# Designing a minibinder for a cupin barrel protein

The target, a Cupin 2 barrel domain-containing protein: MIVSIEIEPGNYLPSHWDSNEELLVVTGGRVTATIDDETVDLHAGQCAVVPEIEPHELRNDGDETASIIGFFPGTELTATFDDVLQPFGTAEVTLGSAPAEDRQERTD

The starting design, a 93-residue minibinder: QKKPSVTIPVFDEYGLIEVAELYPISKNNFYIVIKKKDEKIEDPDDLPDDLEGRIIKPFIYALRKKLSLREALKILKKKGIEFVRVKGRYYLN

This is the structural model for those sequences.
Amino acid sequence: MIVSIEIEPGNYLPSHWDSNEELLVVTGGRVTATIDDETVDLHAGQCAVVPEIEPHELRNDGDETASIIGFFPGTELTATFDDVLQPFGTAEVTLGSAPAEDRQERTD
Amino acid sequence: QKKPSVTIPVFDEYGLIEVAELYPISKNNFYIVIKKKDEKIEDPDDLPDDLEGRIIKPFIYALRKKLSLREALKILKKKGIEFVRVKGRYYLN
């Protein structure tokens, strides 16, 4: 599964951990990655591997949109954020081609 | 909440399946919207040029061939992508 992550200047993807290891490739701008308690600066053309269950945050302290490509082996990813997300107050987000459950598709 | 602070298009081996959007409310407090998509990619060589510089095309081929993370890293090295060492793990330079 592939995610294309676009972070606006002065913004960040808040701290979370994933159900699989992730290859992150910076394709534009720069991003400061905090992986567990280590911080690394990544520019376009650089990449890092984030182990599964390892908390990480991606911050764009630059003046342009940061563009990152994430590669996950497999077809489904569950991200668990340190803080709950609105509107439902849940910390888990599942992305990918999971089989449809008996519930309705969520759109909000 | 005029535009998202983080936008995340999601692809499987068949194409674009979702777009996640984060909107800041306050520090560490975000509103998330997940938009379902069904935009198939028959031939990754047909992707718009703006996606080619983001390396999505090689990763779609990697997914279709069920390549491991290590095999995907080899493709990136051939494309001149540098790797950064974090916490003692191998990252190709």
């Amino acid at each position: 599964m592939i995610v294309s992550i676009e972070i606006e200047p002065g913004n960040y993807l808040p701290s979370h951990w994933d159900s699989n290891e992730e290859l992150l490739v910076v394709t534009g701008g720069r991003v400061t990655a905090t992986i567990d308690d280590e911080t690394v600066d990544l520019h376009a053309g650089q990449c890092a591997v984030v182990p599964e269950i390892e908390p990480h945050e991606l911050r764009n302290d630059g003046d342009e949109t940061a563009s990152i490509i994430g590669f996950f082996p497999g077809t489904e990813l569950t991200a668990t954020f340190d803080d709950v997300l609105q509107p439902f107050g849940t910390a888990e987000v599942t992305l990918g081609s999971a089989p449809a459950e008996d519930r309705q598709e969520r759109t909000d | 909440q005029k535009k998202p602070s983080v936008t995340i298009p999601v692809f499987d081996e068949y194409g674009l399946i979702e777009v996640a959007e984060l909107y800041p409310i306050s520090k560490n407090n975000f509103y998330i919207v997940i938009k379902k998509k069904d935009e198939k990619i028959e031939d990754p060589d047909d992707l718009p040029d703006d996606l080619e510089g983001r390396i999505i095309k090689p990763f779609i081929y990697a997914l279709r061939k069920k390549l491991s993370l290590r095999e995907a890293l080899k493709i990136l090295k051939k494309k001149g992508i540098e790797f950064v060492r974090v916490k003692g793990r191998y990252y190709l330079n």

The site stretched across several of the target's strands. The binder's first strand paired with target I2 to E8, while its helices covered a hydrophobic patch formed by target I2, L23, V25, I69 and F71. A late binder loop ran alongside target G45 to C47, and the binder's second and third strands reached target Y12, P14, Q86 and L95. All structures and outcomes here are model predictions, plausible but not experimentally verified.

Each design altered the running best, initially the starting sequence, and was compared with it.

1. G80A added a methyl group to a binder loop glycine that only grazed target G45. Computed binding stayed about level. The alanine found no lasting partner, so it probably had little to contribute.

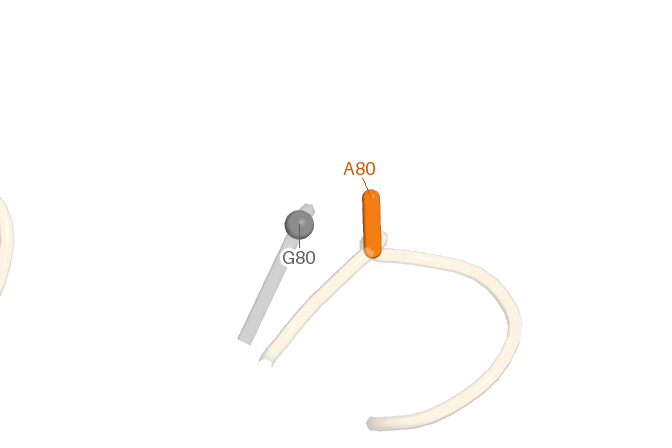
G80A, with the old side chain gray and the new one orange; target residues, blue in these close-ups, are too distant to appear here. In every panel, a dashed line is a polar contact in that particular model; the discussion ignores those that don't recur across predictions.

2. I32F changed a residue in the binder's third strand that lay against target L85 and V93 and shared a backbone hydrogen bond with Q86. Predicted affinity hardly moved. Phenylalanine kept the same contacts, suggesting that either hydrophobic shape would serve.

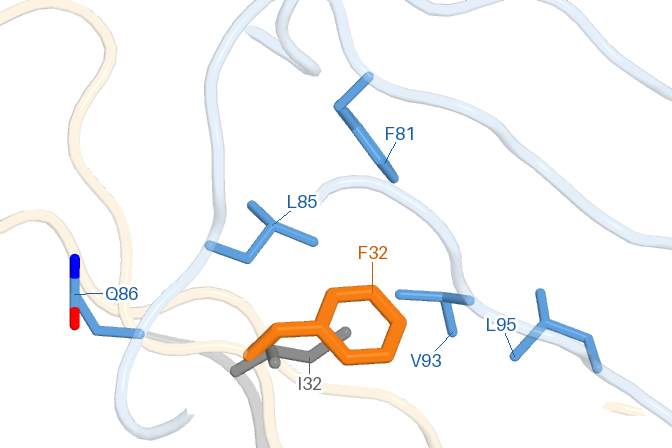
I32F beside target F81, L85, Q86, V93 and L95.

3. D12F replaced an aspartate in the binder's first strand that brushed target S97. The modelled interaction got weaker. The ring reached target M1, T75 and G96, while binder F59 lost touch with target V25. Accommodating the bulk may have disturbed the fit elsewhere.

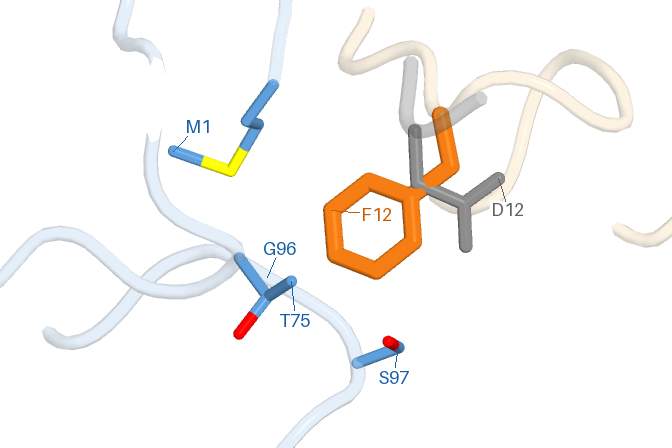
D12F with target M1, T75, G96 and S97.

4. V6R+K36T altered two binder strands. V6 had nestled against target I7 and L13, whereas K36 only skimmed target E105. Predicted affinity fell sharply, and the model could no longer place the binder reliably. A long, charged arginine seems ill suited to valine's hydrophobic niche, though neither substitution was tested alone.

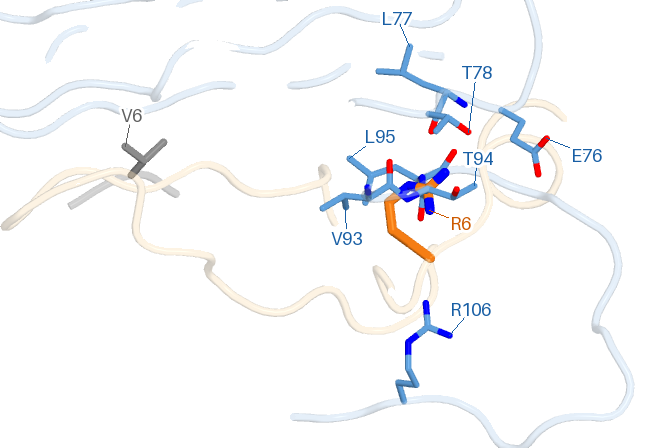
V6R, overlaid on the earlier design's pose, with target E76, L77, T78, V93, T94, L95 and R106.

5. Y31I+I81F changed a binder strand tyrosine that touched target Q86 and P87, and a loop isoleucine that touched target V25 and G45 to C47. Computed binding was essentially unchanged. Binder I31 retained only Q86, and binder F81 retained V25 and G45. The lost contacts may have been dispensable, or the substitutions may have offset each other.

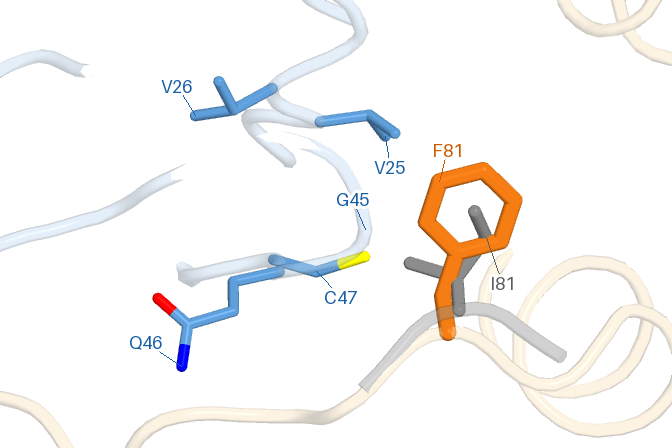
I81F near target V25, V26, G45, Q46 and C47.

6. K36R kept the positive charge at the binder strand position that skimmed target E105. The modelled interaction was about as strong as before. Arginine formed no persistent contact, apparently gaining nothing from the nearby acid.

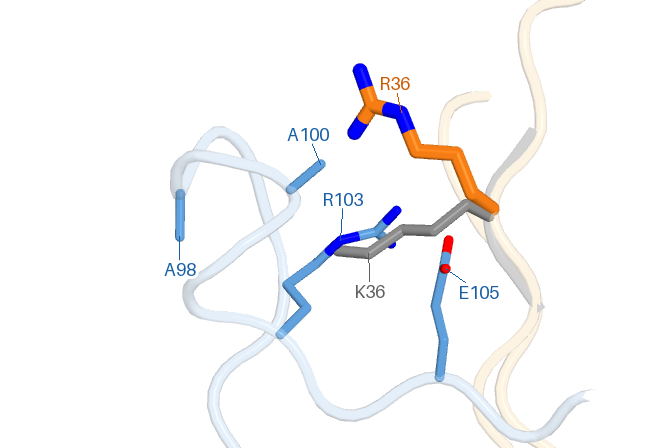
K36R with target A98, A100, R103 and E105.

7. F30V+F59Y replaced two binder phenylalanines. F30, in the third strand, rested on target Y12 and P14; F59, in the first helix, touched target I2, L23, V25, I69 and F71. Computed binding went down. Valine traded Y12 for L85, tyrosine kept only I2 and F71, and binder L63 and L69 also lost contacts. A hydroxyl may be unwelcome in that hydrophobic patch, but the smaller residue at 30 could share the blame.

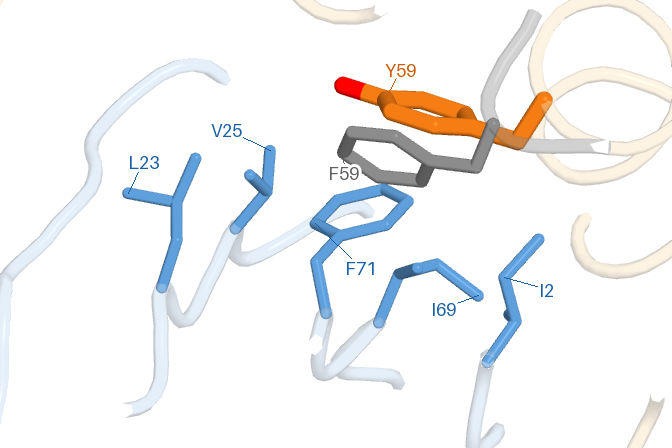
F59Y among target I2, L23, V25, I69 and F71.

8. L22M put a more flexible side chain in the binder's second strand, where leucine touched target P14. Predicted affinity held steady. Methionine kept P14 and also reached target L13 and F81; the cost of ordering its longer chain may have cancelled the gain.

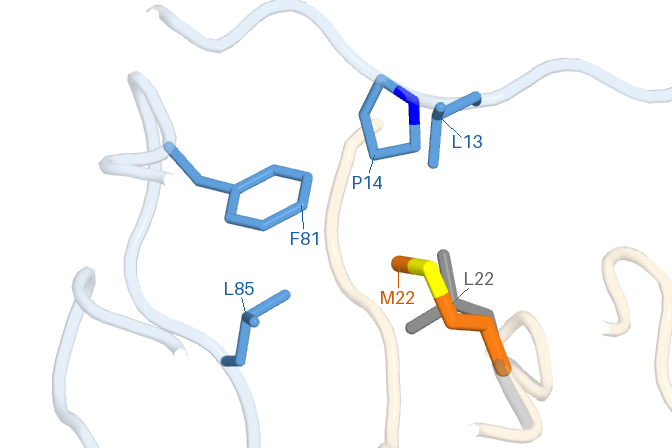
L22M with target L13, P14, F81 and L85.

9. F30Y added a hydroxyl to the binder ring lying on target Y12 and P14. There was little change in computed binding. Tyrosine preserved both contacts and the backbone hydrogen bond to target Q86, so this spot appeared to accept either ring.

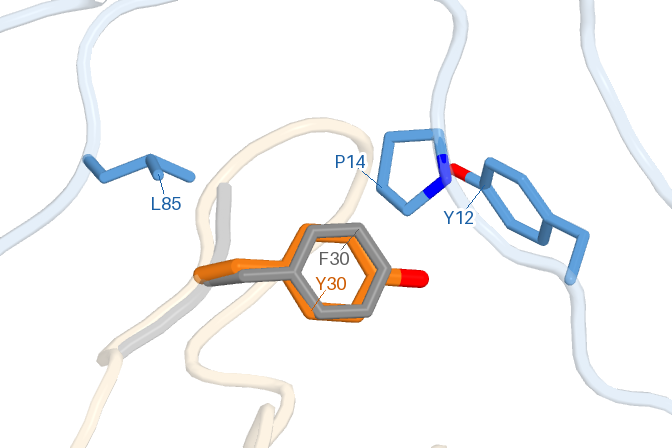
F30Y beside target Y12, P14 and L85.

10. K36H exchanged the binder lysine near target E105 for a shorter, mostly neutral side chain. The modelled interaction stayed much the same. Like arginine, histidine made no lasting contact, suggesting that this position mattered little. The starting sequence remained the running best.

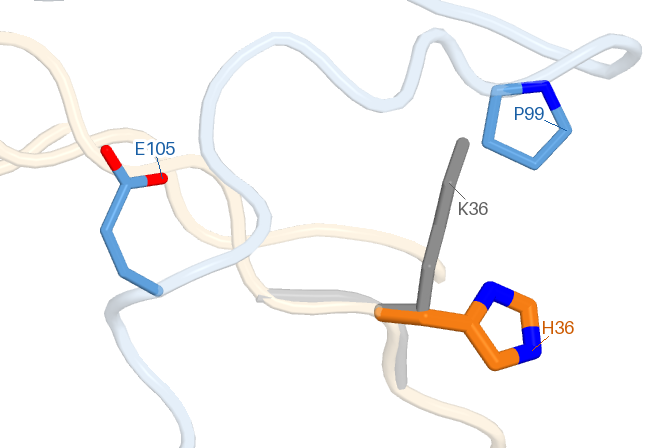
K36H with target P99 and E105.

11. P24R+R89K replaced a proline in the binder's second strand, which had no regular target partner, and a loop arginine that grazed target V49 and P51. Predicted affinity rose, making this the running best. R24 hydrogen-bonded to target N11 and lay against Y12, while K89 made no stable contact. A backbone hydrogen bond to Y12 also passed from binder N28 to K27. The new arginine contacts are a plausible cause, as is relieving a strand of proline, but the two substitutions were not separated.

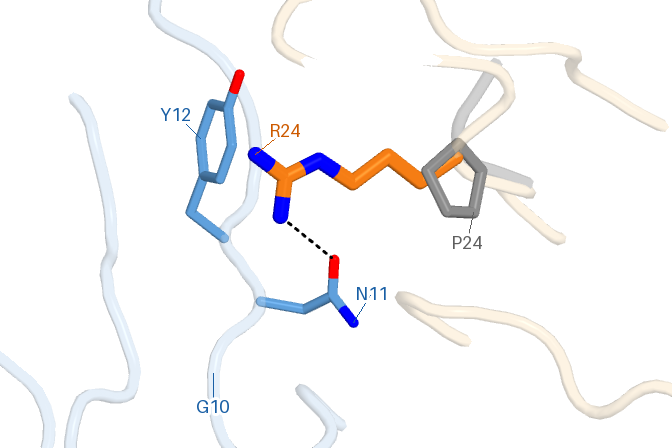
P24R with target G10, N11 and Y12.

12. A20I enlarged an alanine in the binder's second strand that only just reached target L95. The modelled interaction got stronger, and the substitution joined P24R+R89K in the running best. Isoleucine settled against L95, probably filling space that the methyl group had left empty. Its branched shape also suits strands.

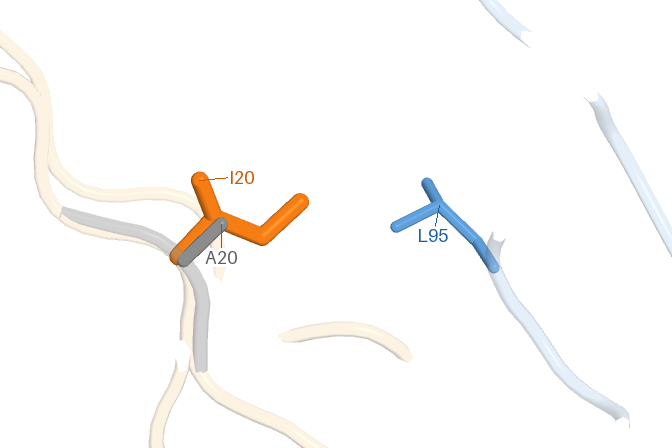
A20I next to target L95.

13. E82K reversed a charge in the binder's late loop. The glutamate had made backbone hydrogen bonds with target G45 and C47, and had also leaned on and hydrogen-bonded to Q46. Computed binding dropped. Lysine preserved the backbone pairing but lost Q46, perhaps because it cannot accept a hydrogen bond from glutamine's amide as glutamate can.

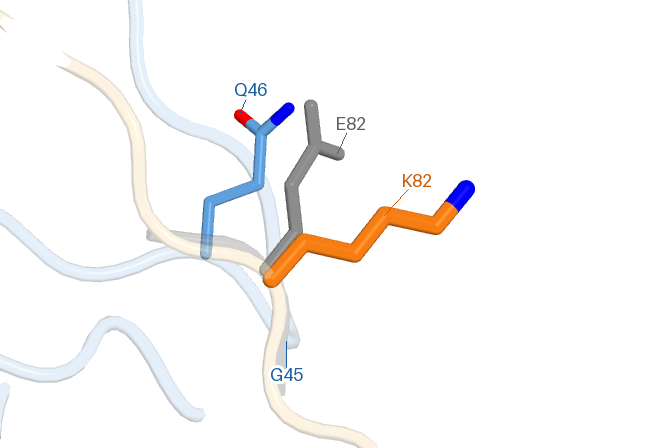
E82K with target G45 and Q46.

14. F83L shrank the next binder loop residue, whose ring covered target C47, A48 and V49. Predicted affinity was about the same. Leucine gave up V49 but held the others, which was apparently enough.

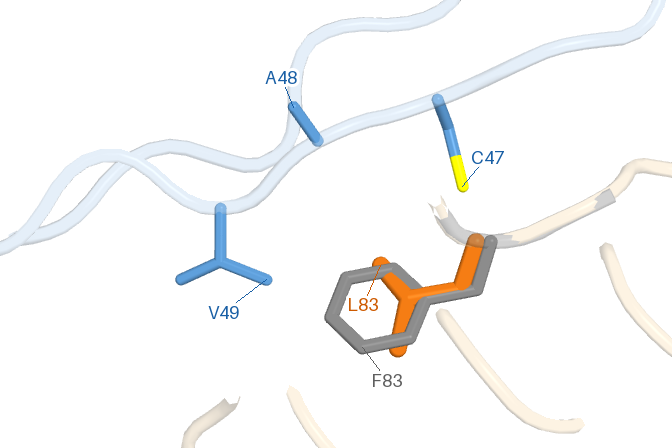
F83L beside target C47, A48 and V49.

15. L63I moved a side-chain branch in the binder's first helix, where leucine touched target M1, I2 and F71. The modelled interaction became much weaker. Isoleucine kept those partners, although binder I55 lost target T27 and binder I81 lost target G45. The contacts hardly explain so large a fall; branching next to the backbone may have strained the helix or shifted its fit.

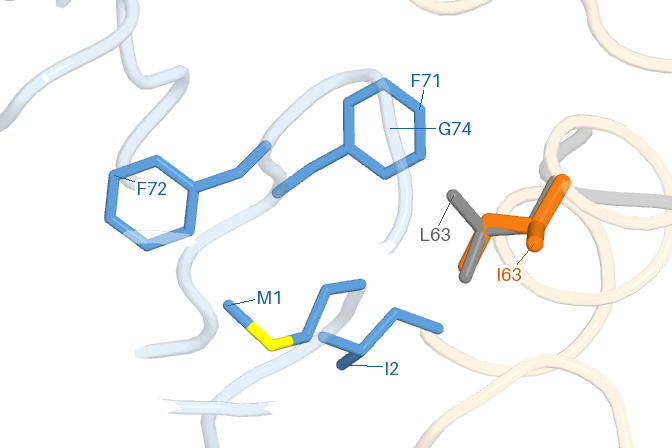
L63I among target M1, I2, F71, F72 and G74.

16. I81P introduced proline at the binder loop position lying along target G45, Q46 and C47. Computed binding went down steeply, leaving no dependable model of the complex. Since phenylalanine had been tolerated here in design 5, the likely problem was proline's rigid backbone, directly before the stretch that pairs with the target.

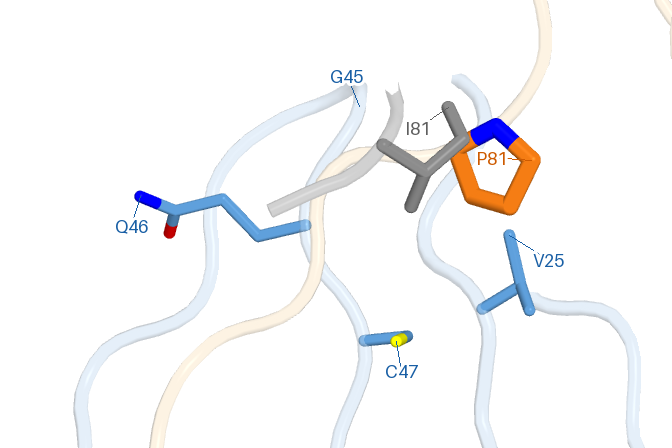
I81P with target V25, G45, Q46 and C47.

17. A72V+F83L enlarged an alanine in the binder's second helix that touched target F71, and again trimmed the ring over target C47 to V49. Predicted affinity neither rose nor fell appreciably. Valine added target L23, but binder F59 lost it, and leucine again let go of V49. As F83L alone had been neutral, A72V probably just redistributed the packing.

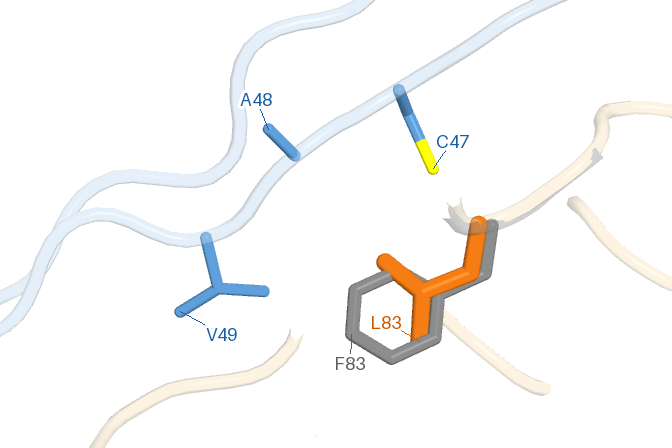
F83L, from the paired substitution, with target C47, A48 and V49.

18. I60L swapped isomers in the binder's first helix, at a position touching target I2. Computed binding declined. Leucine still touched I2, so the contacts offer no explanation, though the exact side-chain shape may matter here.

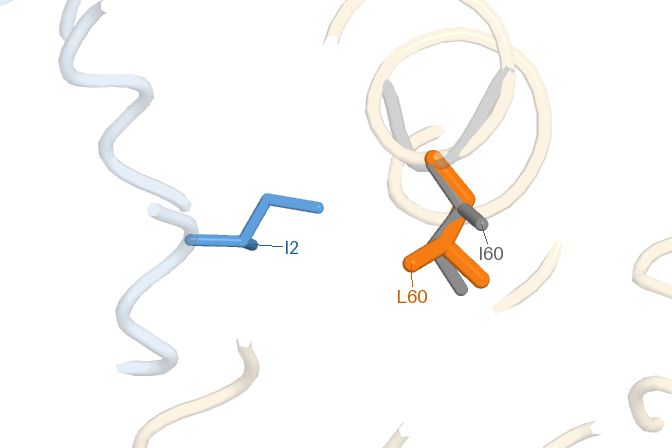
I60L next to target I2.

The overall best was design 12, carrying A20I+P24R+R89K, with a confidently modelled interface and predicted affinity far above the start. In its final model, binder R24 also hydrogen-bonded to the backbone of target G10, and binder K89 formed a salt bridge with target D36.

The final sequence: QKKPSVTIPVFDEYGLIEVIELYRISKNNFYIVIKKKDEKIEDPDDLPDDLEGRIIKPFIYALRKKLSLREALKILKKKGIEFVRVKGKYYLN

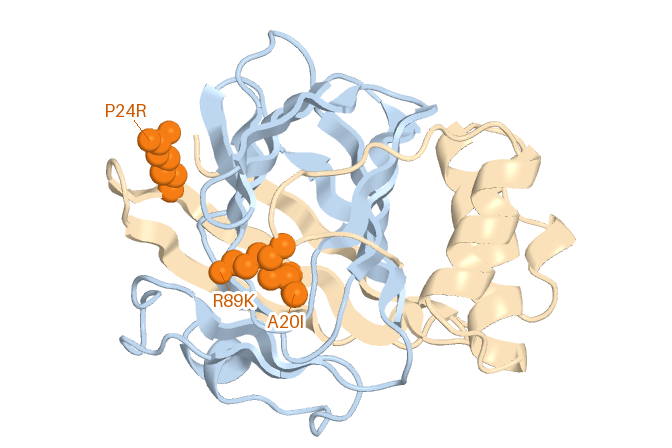
The final complex, with the target pale blue, the binder pale orange and side chains that differ from the start as orange spheres.

## What this target wants from a binder

The predictions favored preserving backbone pairing along target I2 to E8 and G45 to C47, with hydrophobic side chains alongside. The best design placed binder V6 against target I7 and L13, and binder F59, I60 and L63 on the patch around target I2 and F71. Shape appeared critical there, since even isomer swaps at 60 and 63 lowered computed binding.

On the binder's second strand, the predictions favored a larger hydrophobic residue at 20 to meet target L95. Arginine at 24, facing target N11 and Y12, was favored in combination with K89. Glutamate at 82 suited target Q46 better than lysine did. Binder positions 22, 32 and 83 accepted other hydrophobic residues, 30 accepted tyrosine, and 36 and 80 were indifferent to the single substitutions tried.

The predictions argued against proline at binder position 81 and phenylalanine at 12 and, less certainly because they came in pairs, against V6R+K36T and F30V+F59Y. Extra contacts alone did not guarantee higher predicted affinity.